Q: How does a nanobody hold a site where loops and helices mix exposed backbone, small hydrophobic side chains and charged groups? The target is a sulfide dehydrogenase from Gammaproteobacteria, possibly a single domain of it.

Target sequence: MRMIFTLAACAGLMSGPILADELFNQGKDVFQQLAQPSCSICHTLNDAGSSGEIGPKLDDLKPTAEQVANAVTGGVGIMPAFEETLSAEQIKAVAHYVSTASRQ

Starting nanobody: EVQLVESGGGLVQAGGSLRLSCAASGFGFRIWLTDWYRQAPGKQRVVVASITSEGNISYSNSVKGRFTISRDNAKNTVYLQMNSLKPEDTAVYYCAANVQLSSGKFKGYWGQGTQVTVSS

A: It has to cover the hydrophobic patches while finding partners for the polar groups it shields from water. All structures and binding outcomes here are computed, and none is measured. Numbering runs sequentially along each chain, with no antibody scheme, and residues are the binder's unless marked as the target's. Each trial mutates the parent sequence, meaning the best design so far.

Q: S58 in CDR2 hydrogen-bonds to the backbone of target K57 and rests against target L61. Suppose S58V is swapped in. Would that be an upgrade for binding?

A: No, a large predicted downgrade. The model cannot place the variant on the target with confidence. Valine branches close to the backbone, and there is probably too little room for it here.

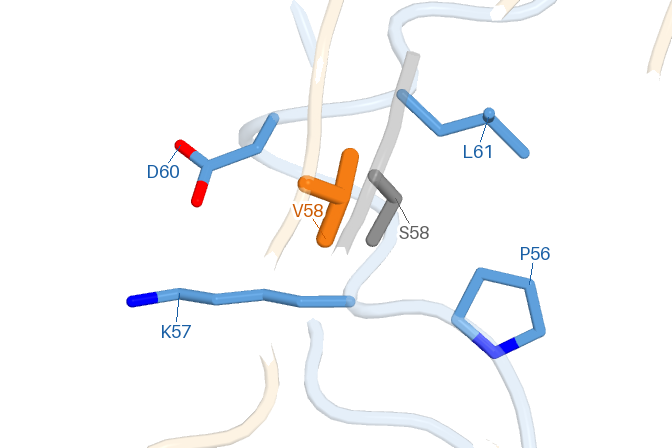
S58V beside target P56, K57, D60 and L61, with the old side chain gray, the new one orange and target residues blue. These views use one predicted model apiece and draw its polar contacts as dashes; only those that persist from model to model count as bonds in the text.

Q: In CDR3, N98 hydrogen-bonds to the backbone of target N70 and G75 and touches target V76, while F106 lies against target N70 and T73. After N98V+F106L, does binding go down?

A: Yes, predicted binding falls steeply, and no reliable complex emerges. Valine cannot make the side-chain hydrogen bonds of asparagine, which is a plausible cause, but this trial cannot separate the two mutations.

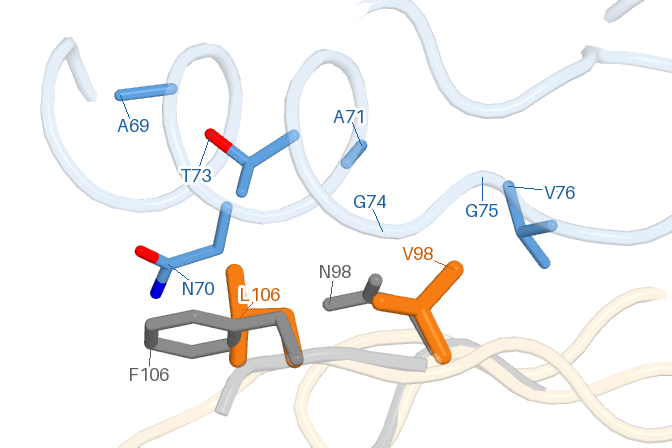
N98V+F106L laid onto the parent's pose, near target N70, T73, G75 and V76.

Q: L33 in CDR1 contacts target V76. How does L33D stack up against the parent sequence?

A: Far behind it in the prediction, with no dependable binding geometry. Putting a carboxylate against valine likely costs both the hydrophobic contact and the water that would surround the charge.

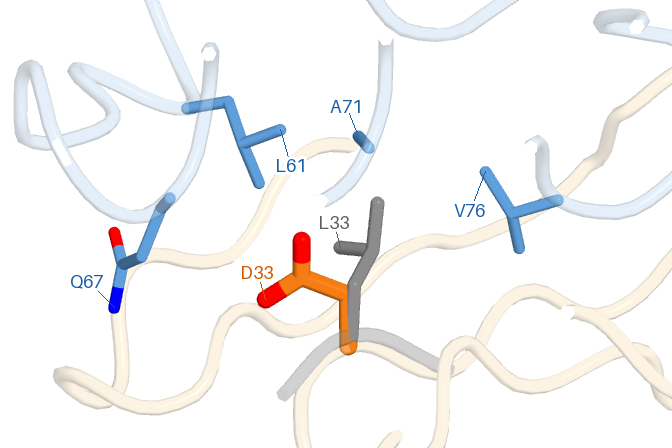
L33D laid onto the parent's pose, with target L61, Q67, A71 and V76.

Q: E54 in CDR2 only grazes target T64 and Q67. If the parent sequence acquires E54I, which way does binding move?

A: Sharply downward, the model predicts, and the placement becomes uncertain. Such light contacts hardly explain so large a loss, though a branched hydrocarbon may be a poor neighbor for these polar side chains.

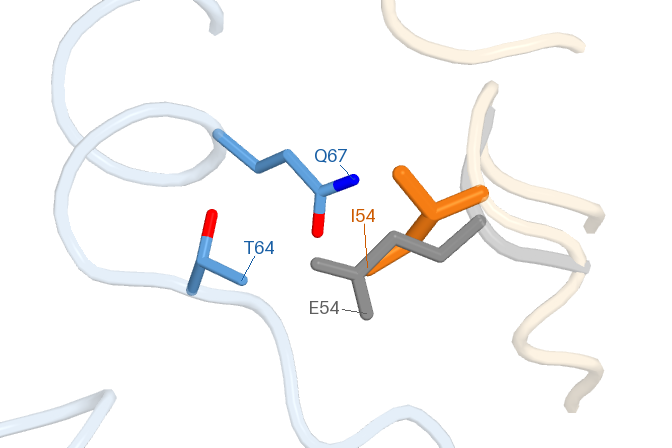
E54I laid onto the parent's pose, next to target T64 and Q67.

Q: S58G removes the serine side chain that meets target K57 and L61. How does it fare compared with the parent sequence?

A: It is predicted to fare much better, and S58G is carried forward. G58 gives up the hydrogen bond and just brushes target D60 and L61. Taken with the valine result, this suggests that space or backbone freedom is worth more here than that bond.

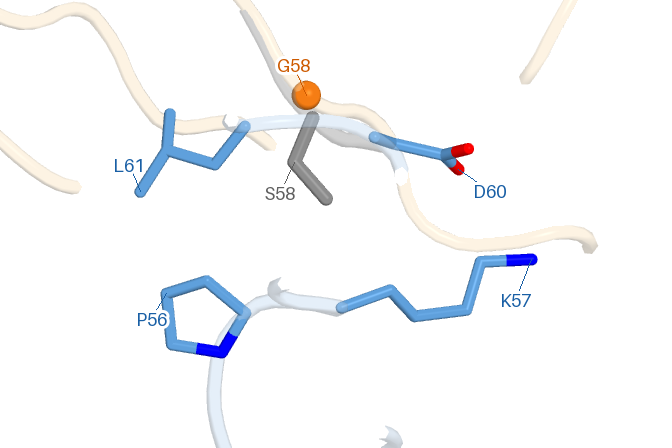
S58G with target P56, K57, D60 and L61.

Q: In this parent, N98 still bonds to the backbone of target N70 and G75, and touches target A71 and V76. Would N98D be an upgrade?

A: No, a severe computed downgrade, without a trustworthy pose. Aspartate has nearly the same shape, but it is charged and cannot donate hydrogen bonds. Both replacements at 98 remove the amide, so the target backbone probably needs a donor there.

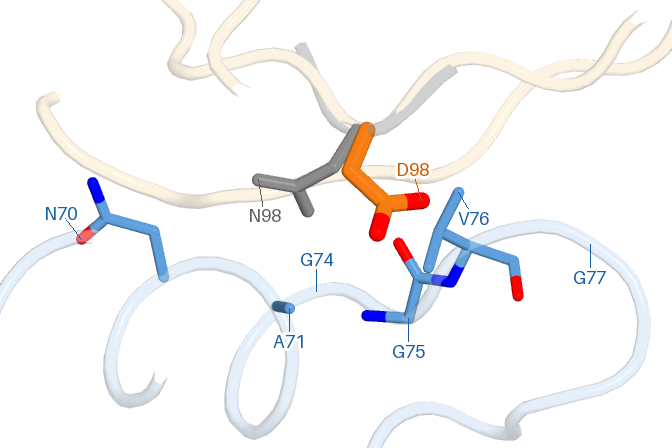
N98D laid onto the parent's pose, among target N70, A71, G75 and V76.

Q: F106Y adds a hydroxyl to the ring lying on target N70 and T73. Does binding go down?

A: Yes, it is predicted to go down. Y106 keeps target N70 and hydrogen-bonds to target E66, but leaves target T73. Elsewhere, N56 gains contact with target L61 and N61 bonds to target E53, while W32, L33 and Y37 lose their packing against target E66, V76 and G77, respectively. The binder seems to shift, giving up more than the new bonds repay.

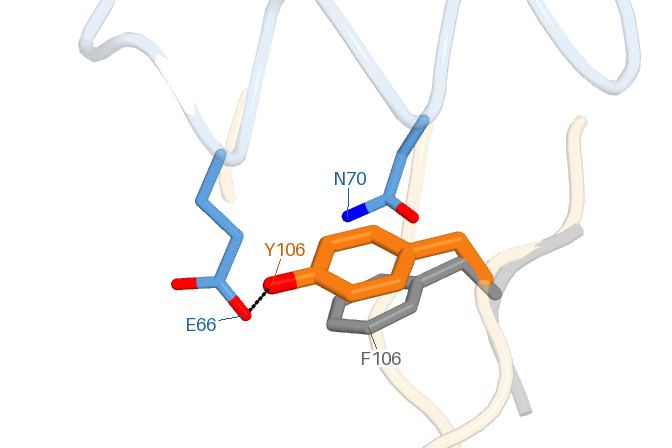
F106Y with target E66 and N70, the parent binder laid onto the new pose.

Q: N56 in CDR2 hydrogen-bonds to the backbone of target L61 and K62. How does N56Y stack up against the parent sequence?

A: Its predicted binding is far behind, and the model finds no convincing way to dock it. Tyrosine is probably too long for a spot so close to the target's main chain.

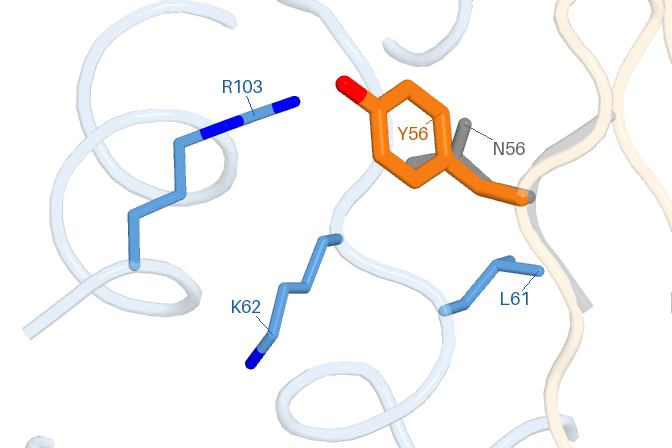
N56Y near target L61, K62 and R103.

Q: If F106H changes the ring that meets target N70 and T73, which direction does binding take?

A: Downward by a wide margin, according to the model. H106 touches and hydrogen-bonds to target N70 but loses target T73, and W110 gains a bond to the backbone of target G77. As with tyrosine, extra hydrogen bonds accompany a poorer result, suggesting that this position prefers a nonpolar side chain.

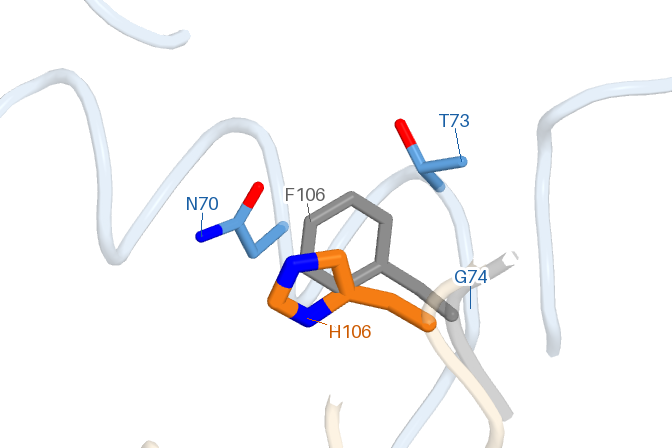
F106H beside target N70, T73 and G74.

Q: E54D shortens the acid that skims target T64 and Q67. How does it fare?

A: Better in the prediction, so E54D joins S58G in the parent sequence. D54 hydrogen-bonds to target Q67, although R45 loses contact with target I78. The shorter, less flexible side chain likely holds its carboxylate where the glutamine can reach it, a pairing isoleucine cannot offer.

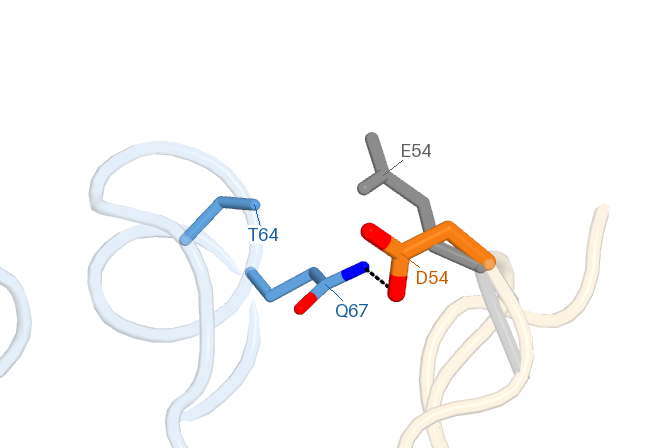
E54D with target T64 and Q67.

Q: Y59 in CDR2 now makes only faint contact with target K57 and D60. Suppose Y59W goes in. Is that an upgrade?

A: No, the model predicts a major downgrade. W59 touches the same pair just as faintly, but binder K64 loses its salt bridge to target D60, along with an unfavorable approach to target K57. The larger ring may disturb its neighbors, with the lost salt bridge outweighing the relieved repulsion.

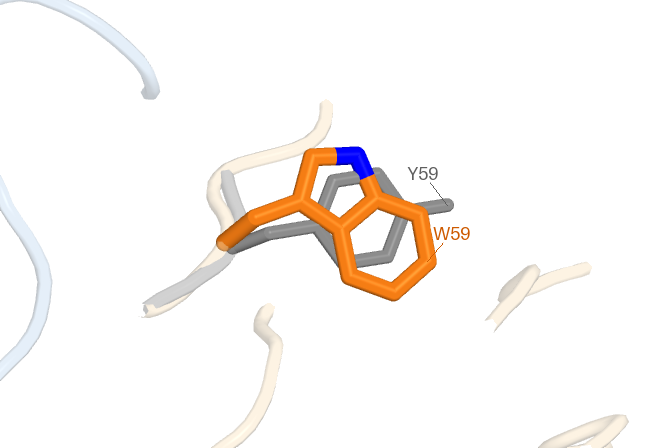
Y59W, with no target residue close enough to be drawn.

Q: I57 in CDR2 sits at the edge of contact with target D60 and L61. After I57Y, does binding drop?

A: No, predicted binding stays about level, and the parent sequence is kept. Y57 is just as peripheral, so the ring probably finds little to grip or collide with.

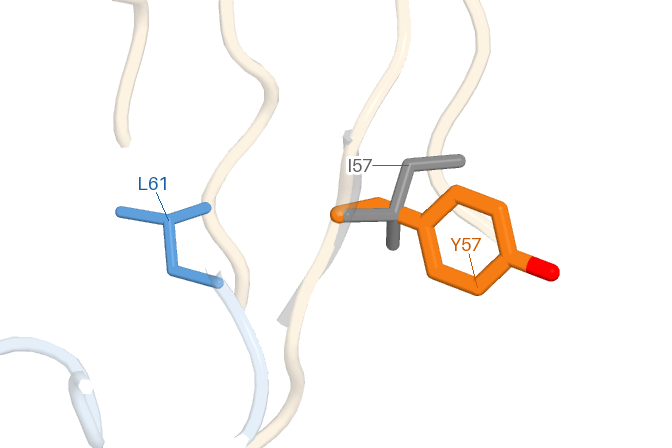
I57Y near target L61.

Q: N56H+I57D changes both the asparagine bonded to the backbone of target L61 and K62 and its lightly engaged neighbor. How does that stack up?

A: Roughly level in the model, and neither mutation is kept. H56 loses those bonds and only skims target L61, K62 and R103, while D57 stays marginal to target D60 and L61. The bonds may therefore be dispensable, which fits size being tyrosine's problem at 56, although D57 could be masking a loss.

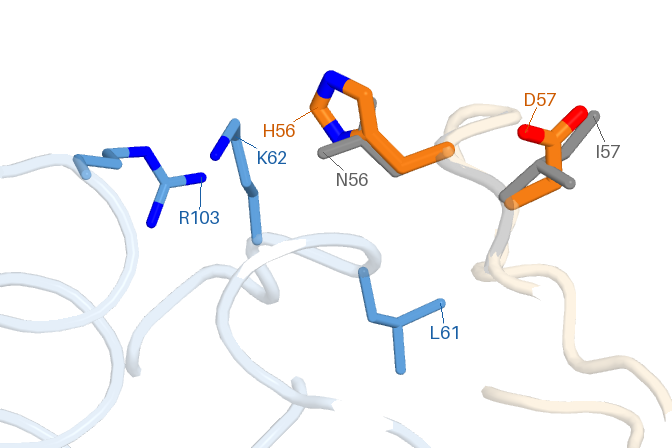
N56H+I57D with target L61, K62 and R103.

Q: I57 is still barely within reach of target D60 and L61, and F106 rests on target N70 and T73. If the parent sequence acquires I57M+F106V, where does binding go?

A: Upward, the model predicts, and both mutations are carried forward. M57 remains peripheral. V106 sits against target N70 and G74, and N98 shifts its packing from target A71 to target N70. A compact nonpolar group may fit this helix end more closely, but the gain belongs to the pair.

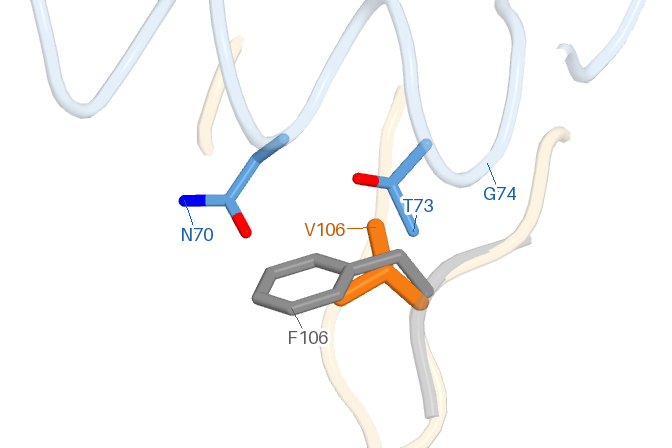
F106V beside target N70, T73 and G74.

Q: D35 in CDR1 lightly touches target P56 and V76. How does D35R fare against the parent sequence?

A: Much worse in predicted binding, with no well-defined complex. Arginine reverses the charge and is far longer, so it may crowd the surface where neighboring binder residues meet the target.

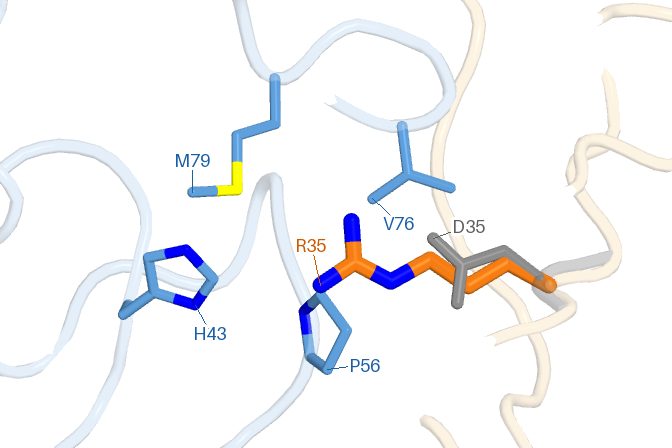
D35R laid onto the parent's pose, with target H43, P56, V76 and M79.

Q: M57 merely brushes target D60 and L61. Would removing its side chain with M57G be an upgrade?

A: No, more of a wash in the prediction, so M57 stays. G57 has the same slight contacts, L33 trades target V76 for target A71, and N56 loses its bond to the backbone of target K62. Methionine seems to add little, which indirectly points to V106 as the source of the earlier gain.

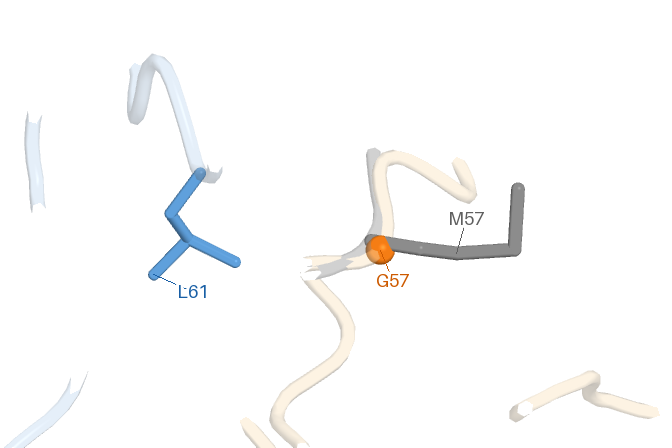
M57G near target L61.

Q: S53 in CDR2 hydrogen-bonds to target Q67. After S53M, does binding go down?

A: Yes, computed binding goes down, and S53 is retained. M53 hardly reaches target Q67. The likely cost is the lost hydroxyl, whose bond methionine does not replace with useful packing.

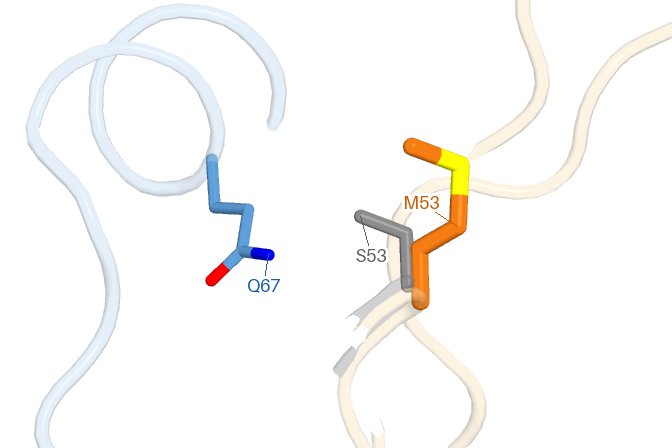
S53M with target Q67.

Q: Which design ranks highest overall?

A: The one carrying E54D+I57M+S58G+F106V. It is predicted to bind far better than the starting nanobody, and its interface is modelled with confidence.

Its sequence: EVQLVESGGGLVQAGGSLRLSCAASGFGFRIWLTDWYRQAPGKQRVVVASITSDGNMGYSNSVKGRFTISRDNAKNTVYLQMNSLKPEDTAVYYCAANVQLSSGKVKGYWGQGTQVTVSS

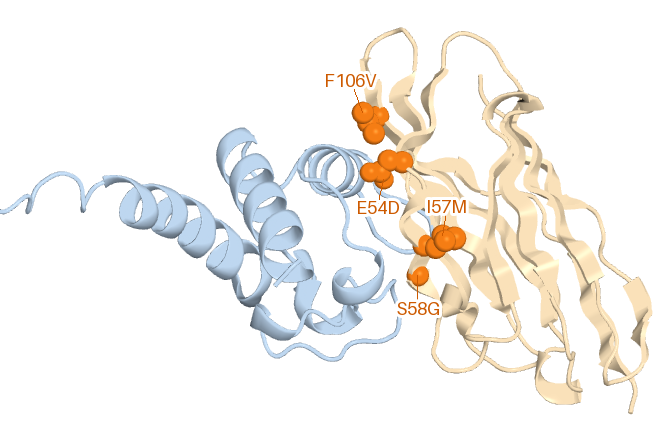
The whole final complex, with the target pale blue, the binder pale orange and side chains that differ from the start as orange spheres.

Q: What does this target want from a binder?

A: The predictions favor short polar side chains matched to specific partners. S53 and D54 both bond to target Q67, and the neutral amide of N98 bonds to the backbone of target N70 and G75. N56 reaches the backbone of target L61 and K62, though histidine is tolerated there alongside D57. Glycine is the favored residue at 58, and valine, tested together with M57, at 106. Position 57 accepts very different side chains.

The modelled interface also rests on packing: W32 against target E66 and N70, L33 against target V76, and S50 and T52 around target L61. The framework takes part, with Y37 and W110 on target G77 and I78, and V47 on target G55 and P56. N61 bonds to target K57, K105 forms a salt bridge with target E83, and G108 pairs backbone to backbone with target G74. Of these positions only 33 is varied, so the others' preferences are untested.

The predictions argue against more bulk at 58 or 59, tyrosine at 56, arginine at 35, an acid at 33 or 98, hydrophobic replacements at 53 or 54, and polar rings at 106. They favor judging the fit of the whole interface, since a new hydrogen bond can come at the expense of packing elsewhere.